Researcher: The target is a monooxygenase from Alcaligenaceae, possibly one domain of it: MHLTITKFQVSPHLTEADVVSMFEQSTERYAQIPGLLAKHYFVGPGRQAGGVYLWENEAQAKAVLGAEFAEAIRQRFGSAPTVESMYCPLSLDNARRSVRIA

The starting antibody Fv, numbered sequentially along each chain: VH: QVQLVESGGGLVKPGGSLRLSCAASGFTFSNSSMNWVRQAPGKGLEWVGRIKTEVLRYTTDHAAPVKGRFAISRDDSENTLYLQMNSLKTEDTAVYYCTTQGEDKTGGFSIYLDVWGQGTMVTVSS VL: DIQMTQSPSSLSASVGDRVTITCRAGQSKFIDVNWYQQKPGKAPKLLIYAADKLQSGVPSRFSGSGSGTDFTLTISSLQREDFATYYCQQDIFGTSFGGGTKVEIK

Backbone model:
């Protein structure tokens, strides 16, 4: 499995409610992406926002989180995202009583 | 090919109810969020509401003028979208279109209405 | 929900003319617009999405541009089949449409 974290700064023209609404609308696309196992959207201090993605493999993450993705985030939120990539050997989900092992 | 056919339109008195259907074929209906759009005679387009897929728990959204009076539902086993219209008003008189929803590949922030049916006419008159 | 103001409400043009239609959003919320064509007695047809992306099968004489609050649809050389009403729509927050622009033969 592969884990990615995206982070970007939200333009002062957008409220937190605007950002949450845009995140909700994007769920329809991400729900259909092959190999995306889970995504958590976040809003943080200092106008930071982003997502945590769990993937089946790194290749699927790279296919989605490339230059087109970065440009879409810049256009919609006002800044280009950073993307951090990590090997994910293990995932525990207590709410669903599941463990995923790479 | 992809096809949408609306039905159930007609004449109804103010305060009445009507149920519209939209029969879908030629694509995987259960994978598409669906929308209703209306157009009063000689007027512009007005978005009415949306229903999402099973993965997104069939959540619905409605335009302010119809919220609480209209309800959107779907039956994925019958490839059919519904619009239940209650407490109808003369200003609800319009052609009602069902549409599929398309998504932009650039992060999913652009949503557009891709395939349209031919519409069904609803007339609310005393 | 974001109000979309479309102008002009109508225009007359000749075949071969360059036609420009504008759409203004009431707020700058980093939206784009979609553009639709509707011929009399027919359902609308998608032309352009995400401000400037041409839908498959749409002739290259159609183009879109703009950002922030101001968006345009341009027809570089008007054809007989282009006489129709054109609608803009905001693509994110609620699906508000502009009031429409009727393009008529001069």
């Amino acid at each position: 499995m592969h884990l990615t974290i995206t982070k970007f700064q939200v333009s002062p023209h957008l409220t937190e409610a605007d950002v949450v609404s845009m995140f909700e609308q994007s769920t329809e696309r991400y729900a259909q992406i092959p190999g995306l196992l889970a995504k958590h959207y976040f809003v943080g201090p200092g106008r930071q926002a982003g997502g945590v993605y769990l993937w089946e493999n790194e290749a699927q993450a790279k296919a989605v989180l490339g230059a087109e993705f970065a440009e879409a985030i810049r256009q919609r939120f006002g800044s280009a995202p950073t993307v951090e990539s990590m090997y994910c050997p293990l995932s525990l989900d207590n709410a669903r009583r599941s463990v995923r092992i790479a | 090919q992809v096809q949408l056919v609306e039905s159930g339109g007609g004449l109804v008195k103010p305060g009445g109810s009507l149920r519209l259907s939209c029969a879908a074929s030629g694509f995987t209906f259960s994978n598409s969020s669906m929308n209703w759009v209306r157009q009063a005679p000689g007027k512009g387009l007005e978005w009415v509401g949306r229903i999402k897929t099973e993965v997104l728990r069939y959540t619905t959204d409605h335009a302010a003028p119809v919220k609480g009076r209209f309800a959107i539902s779907r039956d994925d086993s019958e490839n059919t979208l519904y619009l239940q219209m209650n407490s109808l008003k003369t200003e609800d008189t319009a052609v009602y279109y069902c549409t599929t929803q398309g998504e932009d590949k650039t992060g999913g922030f652009s949503i557009y209405l891709d395939v349209w049916g031919q519409g069904t006419m609803v007339t609310v008159s005393s | 929900d974001i109000q979309m103001t479309q102008s002009p409400s109508s225009l007359s043009a000749s075949v071969g003319d360059r036609v420009t239609i504008t759409c203004r959003a009431g707020q700058s919320k980093f939206i784009d617009v979609n553009w639709y064509q509707q011929k009399p007695g027919k359902a609308p047809k998608l032309l352009i999405y995400a401000a400037d992306k041409l839908q498959s099968g749409v002739p290259s004489r159609f183009s879109g541009s703009g950002s922030g609050t101001d968006f345009t649809l341009t027809i570089s050389s008007l054809q007989r089949e282009d006489f129709a009403t054109y609608y803009c729509q905001q693509d994110i927050f609620g699906t508000s449409f502009g009031g429409g622009t009727k393009v008529e033969i001069k």

Modeller: All structures and binding changes here are predictions, not measurements.

Researcher: The first step is heavy-chain K52H/light-chain D91N. K52 rests against target E28, while D91 has a salt bridge to target R76 and a backbone hydrogen bond to Q25. Could this weaken the interaction?

Modeller: Yes, it likely weakens it greatly. No reliable binding arrangement emerges. Both mutations remove a charge that complements the target, but either could be responsible.

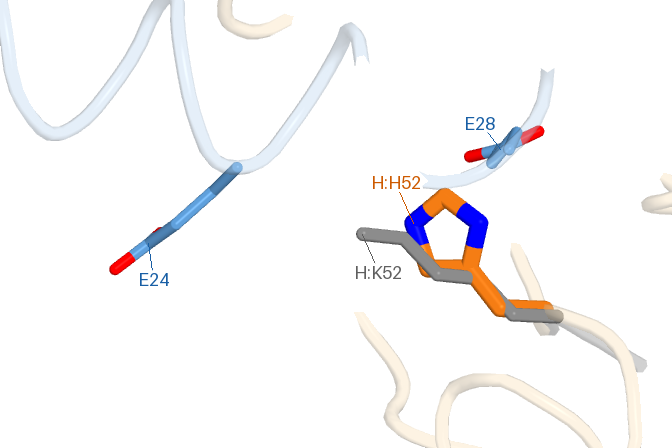
Heavy-chain K52H overlaid on the earlier pose near target E24 and E28, with the old side chain gray, the new one orange and target residues blue. Each close-up shows one of several predicted models, with close polar atoms joined by dashes; some don't hold up in repeat predictions, and the text doesn't count them.

Researcher: Heavy-chain S110 hydrogen-bonds to target R76, which light-chain I31 grazes. Does heavy-chain S110E/light-chain I31D tend to improve or spoil binding?

Modeller: It is predicted to spoil it badly, leaving the placement uncertain. Acids seem suited to arginine, but these may crowd the light-chain aspartates already there.

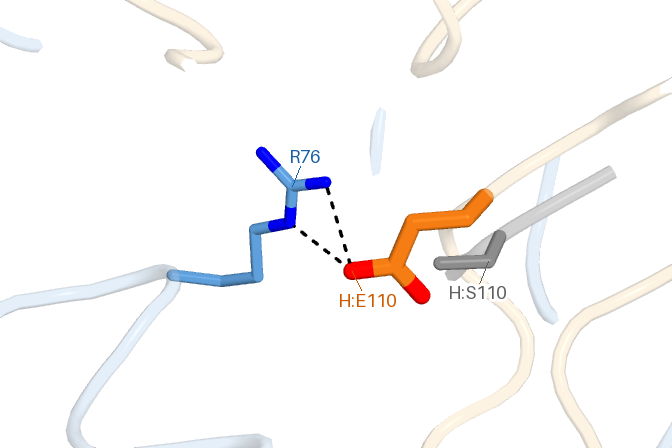
Heavy-chain S110E beside target R76.

Researcher: Light-chain F30 in CDR-L1 lies against target S11, H13, L14, R76 and G78, and its backbone bonds to R76. If I introduce F30R, does binding go down?

Modeller: No, predicted binding goes up, and this becomes the parent sequence. The arginine hydrogen-bonds to the backbone of target R74 and Q75 and lies along R76 and F77. It probably caps the end of that helix, where exposed carbonyls welcome a positive donor that phenylalanine cannot supply.

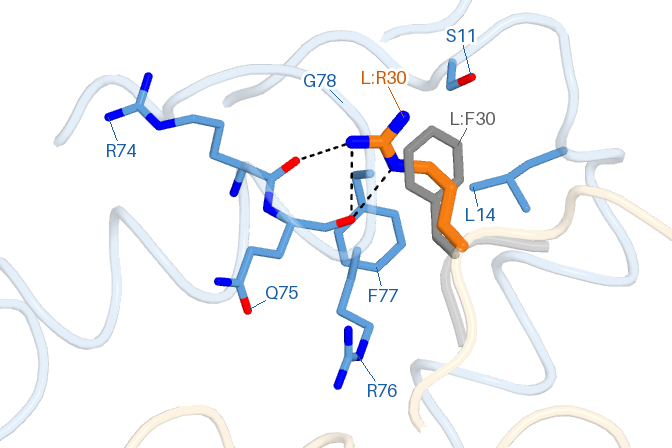
Light-chain F30R with target S11, L14 and R74 through G78.

Researcher: Heavy-chain G108 just brushes target R29, as light-chain I31 does R76. Could heavy-chain G108N/light-chain I31F weaken binding?

Modeller: Yes, the predicted loss is large, with no dependable pose. Both add bulk, and CDR-H3 may need glycine's flexibility, though the sparse contacts settle nothing.

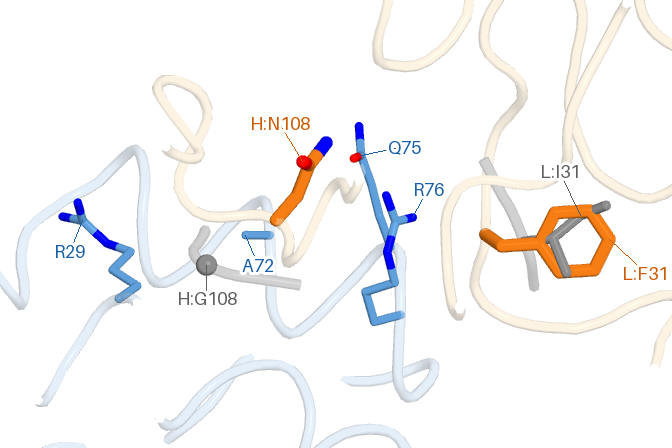
Heavy-chain G108N/light-chain I31F overlaid on the earlier pose near target R29, A72, Q75 and R76.

Researcher: Heavy-chain I111 in CDR-H3 sits against target Q25. Does I111T help or hurt?

Modeller: It should hurt considerably. Threonine keeps no lasting target contact. Heavy-chain E103 gains a bond to the target R29 backbone, but heavy-chain Q101 and F109 lose hydrogen bonds to target E28 and Q25, and light-chain D32 loses packing against R76. A nonpolar side chain here probably supports the surrounding loops.

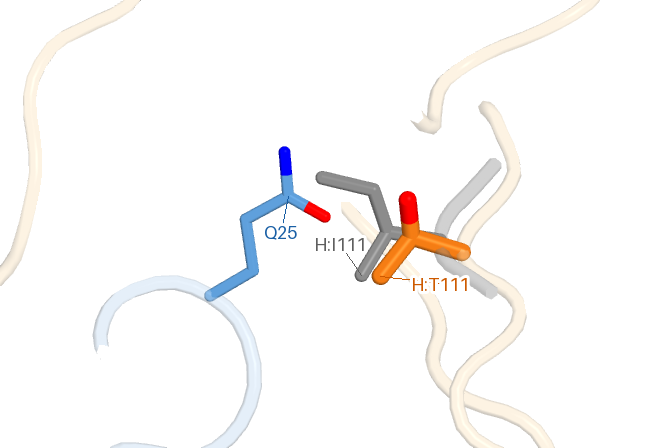
Heavy-chain I111T beside target Q25.

Researcher: Light-chain R30 bonds to the backbone of target R74 and Q75. With R30K, does binding drop?

Modeller: Yes, it is expected to drop sharply, and the complex becomes uncertain. Charge alone seems insufficient: arginine's broad guanidinium group can likely span carbonyls that lysine's amine cannot.

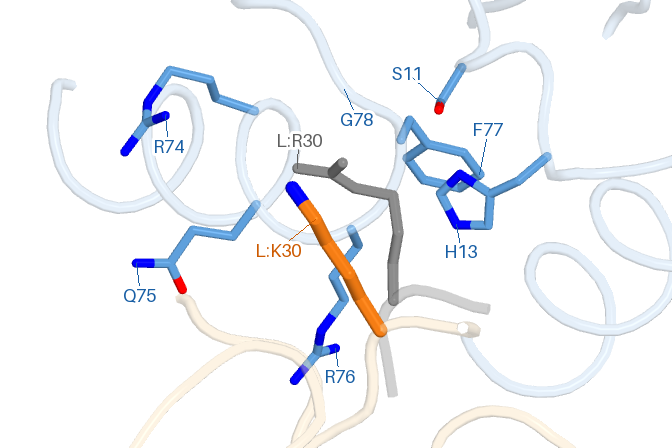
Light-chain R30K with target S11, H13 and R74 through G78.

Researcher: The backbone of heavy-chain K105 bonds to target R29, and heavy-chain T106 touches target E68. Could K105L/T106E weaken the interaction?

Modeller: Yes, likely by a lot, as no convincing pose remains. The new glutamate may repel target E68, although losing the lysine could also matter.

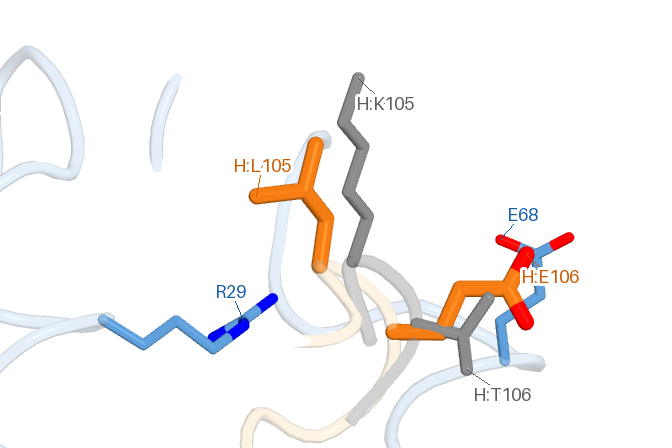
Heavy-chain K105L/T106E near target R29 and E68.

Researcher: Light-chain K29 forms a salt bridge with target D18, touches L14 and bonds to the H13 backbone. The light-chain D91 backbone bonds to target Q25. Does K29F/D91T improve or spoil binding?

Modeller: The prediction is much poorer binding, without a clear placement. Phenylalanine cannot replace lysine's polar interactions, a plausible cause that I cannot separate from D91T.

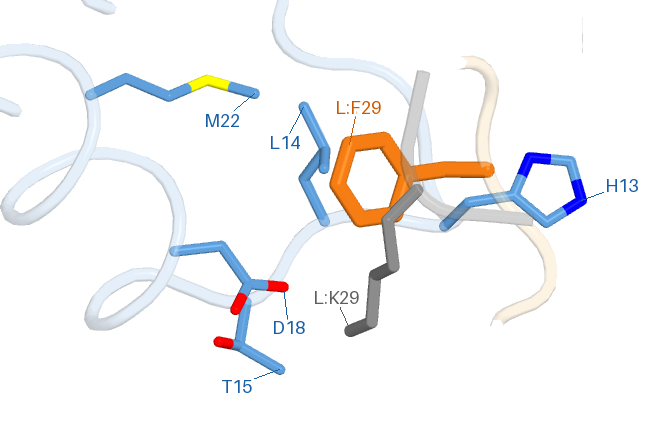
Light-chain K29F overlaid on the earlier pose near target H13, L14, T15, D18 and M22.

Researcher: Heavy-chain L56 in CDR-H2 covers target T27 and E28, and light-chain I31 skims R76. If I introduce heavy-chain L56A/light-chain I31D, does binding go down?

Modeller: Yes, modelled binding falls steeply and the pose is unresolved. Alanine would cover less of the helix. However, I31D also appears in an earlier unfavorable pair, so it may share the blame.

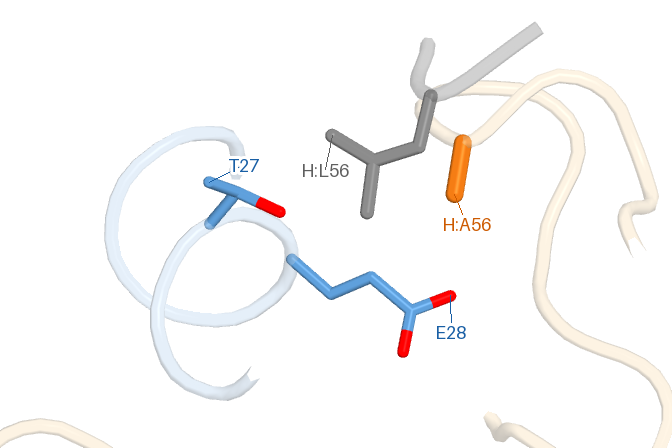
Heavy-chain L56A beside target T27 and E28.

Researcher: Heavy-chain S32 has no persistent target contact, and heavy-chain T106 rests on target E68. Could S32K/T106S weaken binding?

Modeller: Unlikely; it should stay similar, so the parent sequence is unchanged. The lysine only grazes target E28, and the serine brushes R29, E68, F69 and A72. Nearby contacts shift, including heavy-chain E103 moving away from target E28 and F109 losing its backbone bond to Q25. Small gains and losses may cancel.

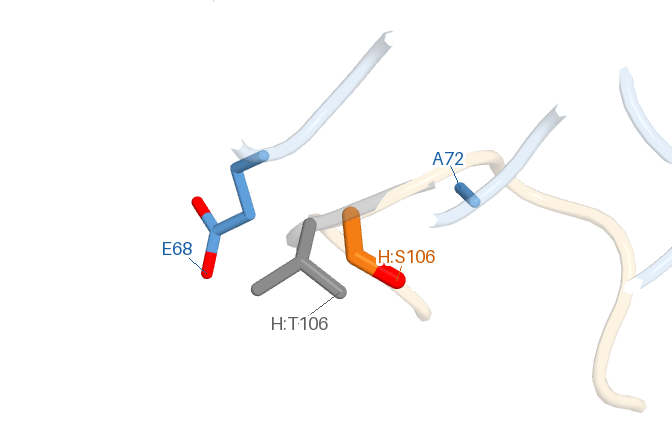
Heavy-chain T106S near target E68 and A72.

Researcher: Heavy-chain S33 hydrogen-bonds to target E28, and light-chain F93 lies over target D18 and M22. Does heavy-chain S33Y/light-chain F93L help or hurt?

Modeller: It is expected to hurt badly, with no trustworthy arrangement. Tyrosine may be too large for serine's place, while leucine may cover the methionine less well.

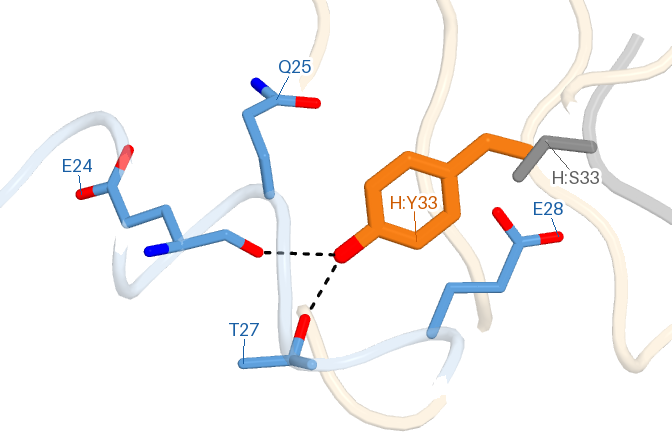
Heavy-chain S33Y near target E24, Q25, T27 and E28.

Researcher: Heavy-chain T53 makes no regular contact, while light-chain F93 meets target D18 and M22. With heavy-chain T53H/light-chain F93H, does binding drop?

Modeller: Yes, predicted binding drops. H53 hydrogen-bonds to target E28 and Q32, and H93 to S21 and, through its backbone, Q25. But the phenylalanine's packing disappears, as do the light-chain D91 bond to target Q25 and I92's contact with R76. The new hydrogen bonds apparently do not repay those losses.

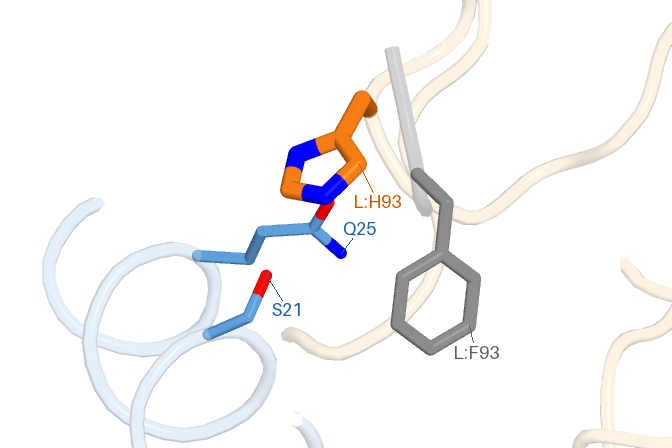
Light-chain F93H near target S21 and Q25, with the old binder overlaid on the new pose.

Researcher: Heavy-chain D104 lightly touches target R29, and light-chain F93 covers target D18 and M22. Could heavy-chain D104R/light-chain F93Y weaken the interaction?

Modeller: Yes, probably severely; the binding mode becomes unclear. Arginine could repel target R29, and tyrosine's hydroxyl may fit poorly, but neither is tested alone.

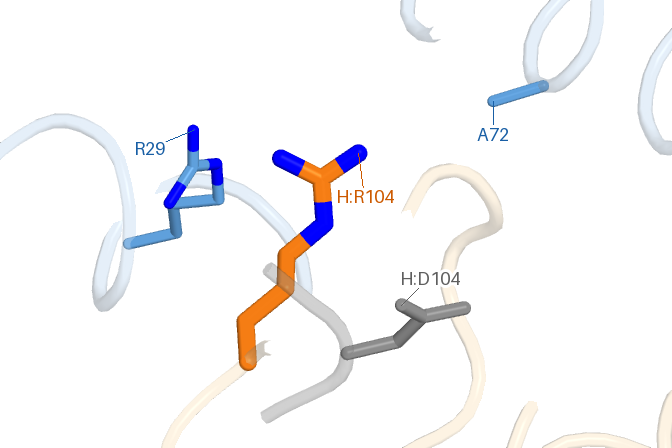
Heavy-chain D104R overlaid on the earlier pose near target R29 and A72.

Researcher: Heavy-chain K105 bonds through its backbone to target R29, and light-chain K29 engages target H13, L14 and D18. Does heavy-chain K105L/light-chain K29F improve or spoil binding?

Modeller: It should spoil it substantially, again without a settled pose. Losing the salt bridge to target D18 is a likely cost, though both mutations appear only in unfavorable pairs.

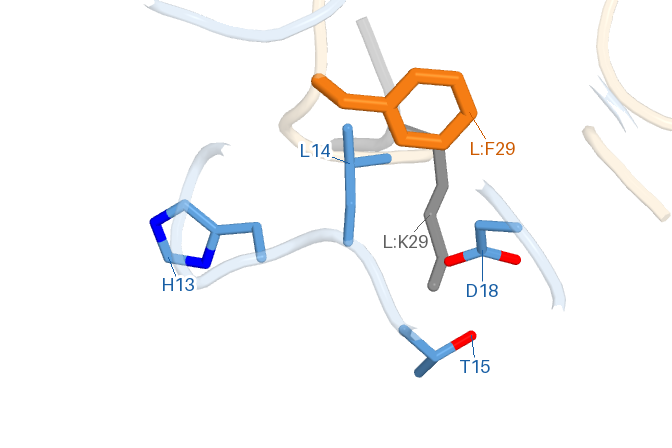
Light-chain K29F near target H13, L14, T15 and D18.

Researcher: Heavy-chain G108 grazes target R29, and light-chain I92 nestles against target M22 and R76. If I introduce heavy-chain G108N/light-chain I92P, does binding go down?

Modeller: Yes, the computed decline is large, and no firm placement is found. Proline could distort CDR-L3, and replacing glycine could strain CDR-H3.

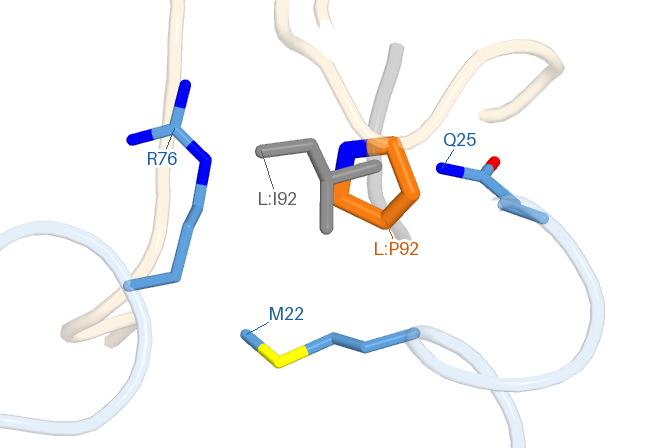
Light-chain I92P overlaid on the earlier pose near target M22, Q25 and R76.

Researcher: Heavy-chain E103 presses against the like-charged target E28, and light-chain S28 hardly reaches target H13. Could heavy-chain E103H/light-chain S28D weaken binding?

Modeller: Unlikely; it should strengthen it, and this becomes the parent sequence. H103 rests against target R29, while D28 touches and hydrogen-bonds to H13. Light-chain R30 adds contact with target L14 and a bond to the R76 backbone, though light-chain D32 loses packing there. Relieved repulsion and the new bonds may both contribute.

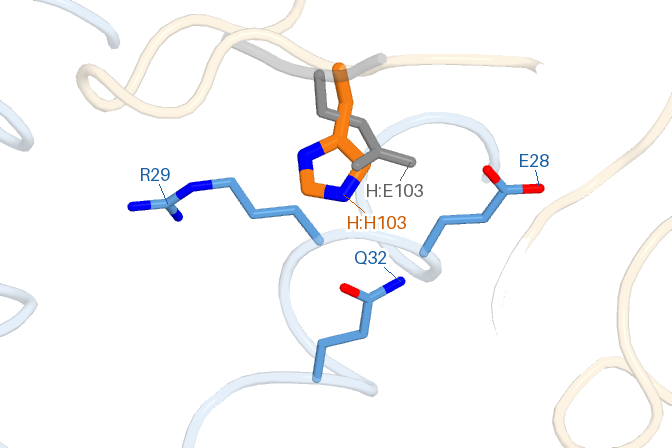
Heavy-chain E103H near target E28, R29 and Q32.

Researcher: Heavy-chain S33 bonds to target E28. Heavy-chain F109 sits among target S26, A72, I73, R76 and F77, with a backbone bond to Q25. Does S33D/F109I help or hurt?

Modeller: The predictions say it hurts. D33 bonds to target E28 through its backbone but brings a like charge close. I109 touches target M22, R76 and F77, giving up S26, A72, I73 and the Q25 bond. Repulsion, poorer filling of the pocket or both could explain it.

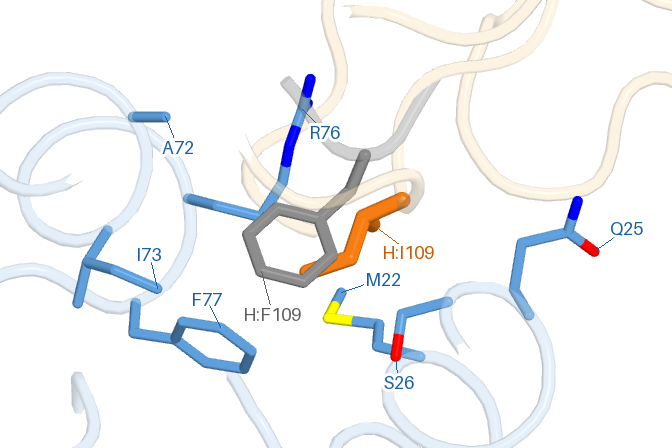
Heavy-chain F109I among target M22, Q25, S26, A72, I73, R76 and F77.

Researcher: Heavy-chain I111 contacts target Q25. Light-chain D91 has a backbone bond to that residue and a salt bridge to target R76. With heavy-chain I111V/light-chain D91F, does binding drop?

Modeller: No, it is predicted to rise, so both mutations are kept. V111 still touches target Q25, F91 retains the backbone bond, and heavy-chain R50 gains a hydrogen bond to Q25. The D91 salt bridge is evidently dispensable here. Valine resembles threonine in shape, which supports a need for nonpolar character at 111, but neither mutation can take sole credit.

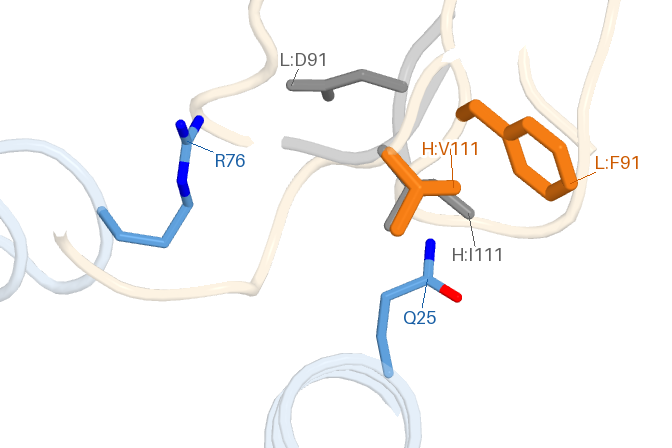
Light-chain D91F/heavy-chain I111V near target Q25 and R76.

Researcher: Which design is best overall?

Modeller: The one combining heavy-chain E103H/I111V with light-chain S28D/F30R/D91F. It has a confidently modelled interface and is predicted to bind far better than the start: VH: QVQLVESGGGLVKPGGSLRLSCAASGFTFSNSSMNWVRQAPGKGLEWVGRIKTEVLRYTTDHAAPVKGRFAISRDDSENTLYLQMNSLKTEDTAVYYCTTQGHDKTGGFSVYLDVWGQGTMVTVSS VL: DIQMTQSPSSLSASVGDRVTITCRAGQDKRIDVNWYQQKPGKAPKLLIYAADKLQSGVPSRFSGSGSGTDFTLTISSLQREDFATYYCQQFIFGTSFGGGTKVEIK

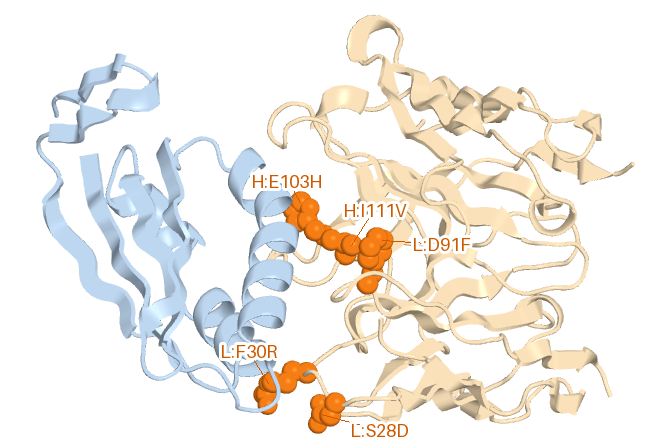
The final complex, with the target pale blue, the binder pale orange and side chains that differ from the start as orange spheres.

Researcher: What does this target want from a binder?

Modeller: The predictions most clearly favor arginine at light-chain 30, bonding to the target backbone from R74 to R76, and a nonpolar residue at heavy-chain 111 against target Q25. Phenylalanine or lysine at the former and threonine at the latter fare worse.

The rest comes from contacts and paired mutations, so it is less certain. Favored designs keep heavy-chain F109 in the pocket around target M22, I73 and F77, with light-chain F93 over M22 and I92 against R76. Light-chain K29 and D32 complement the charges of target D18 and R76, and light-chain D28 meets H13. Target E28 suits neutral hydrogen-bond donors, heavy-chain S33 and Q101, with L56 and H103 alongside.

The predictions argue against acids beside target E28 or E68, extra acids crowded around R76, disturbing the loop backbones at heavy-chain G108 or light-chain I92, and trading aromatic packing for polar contacts around target M22.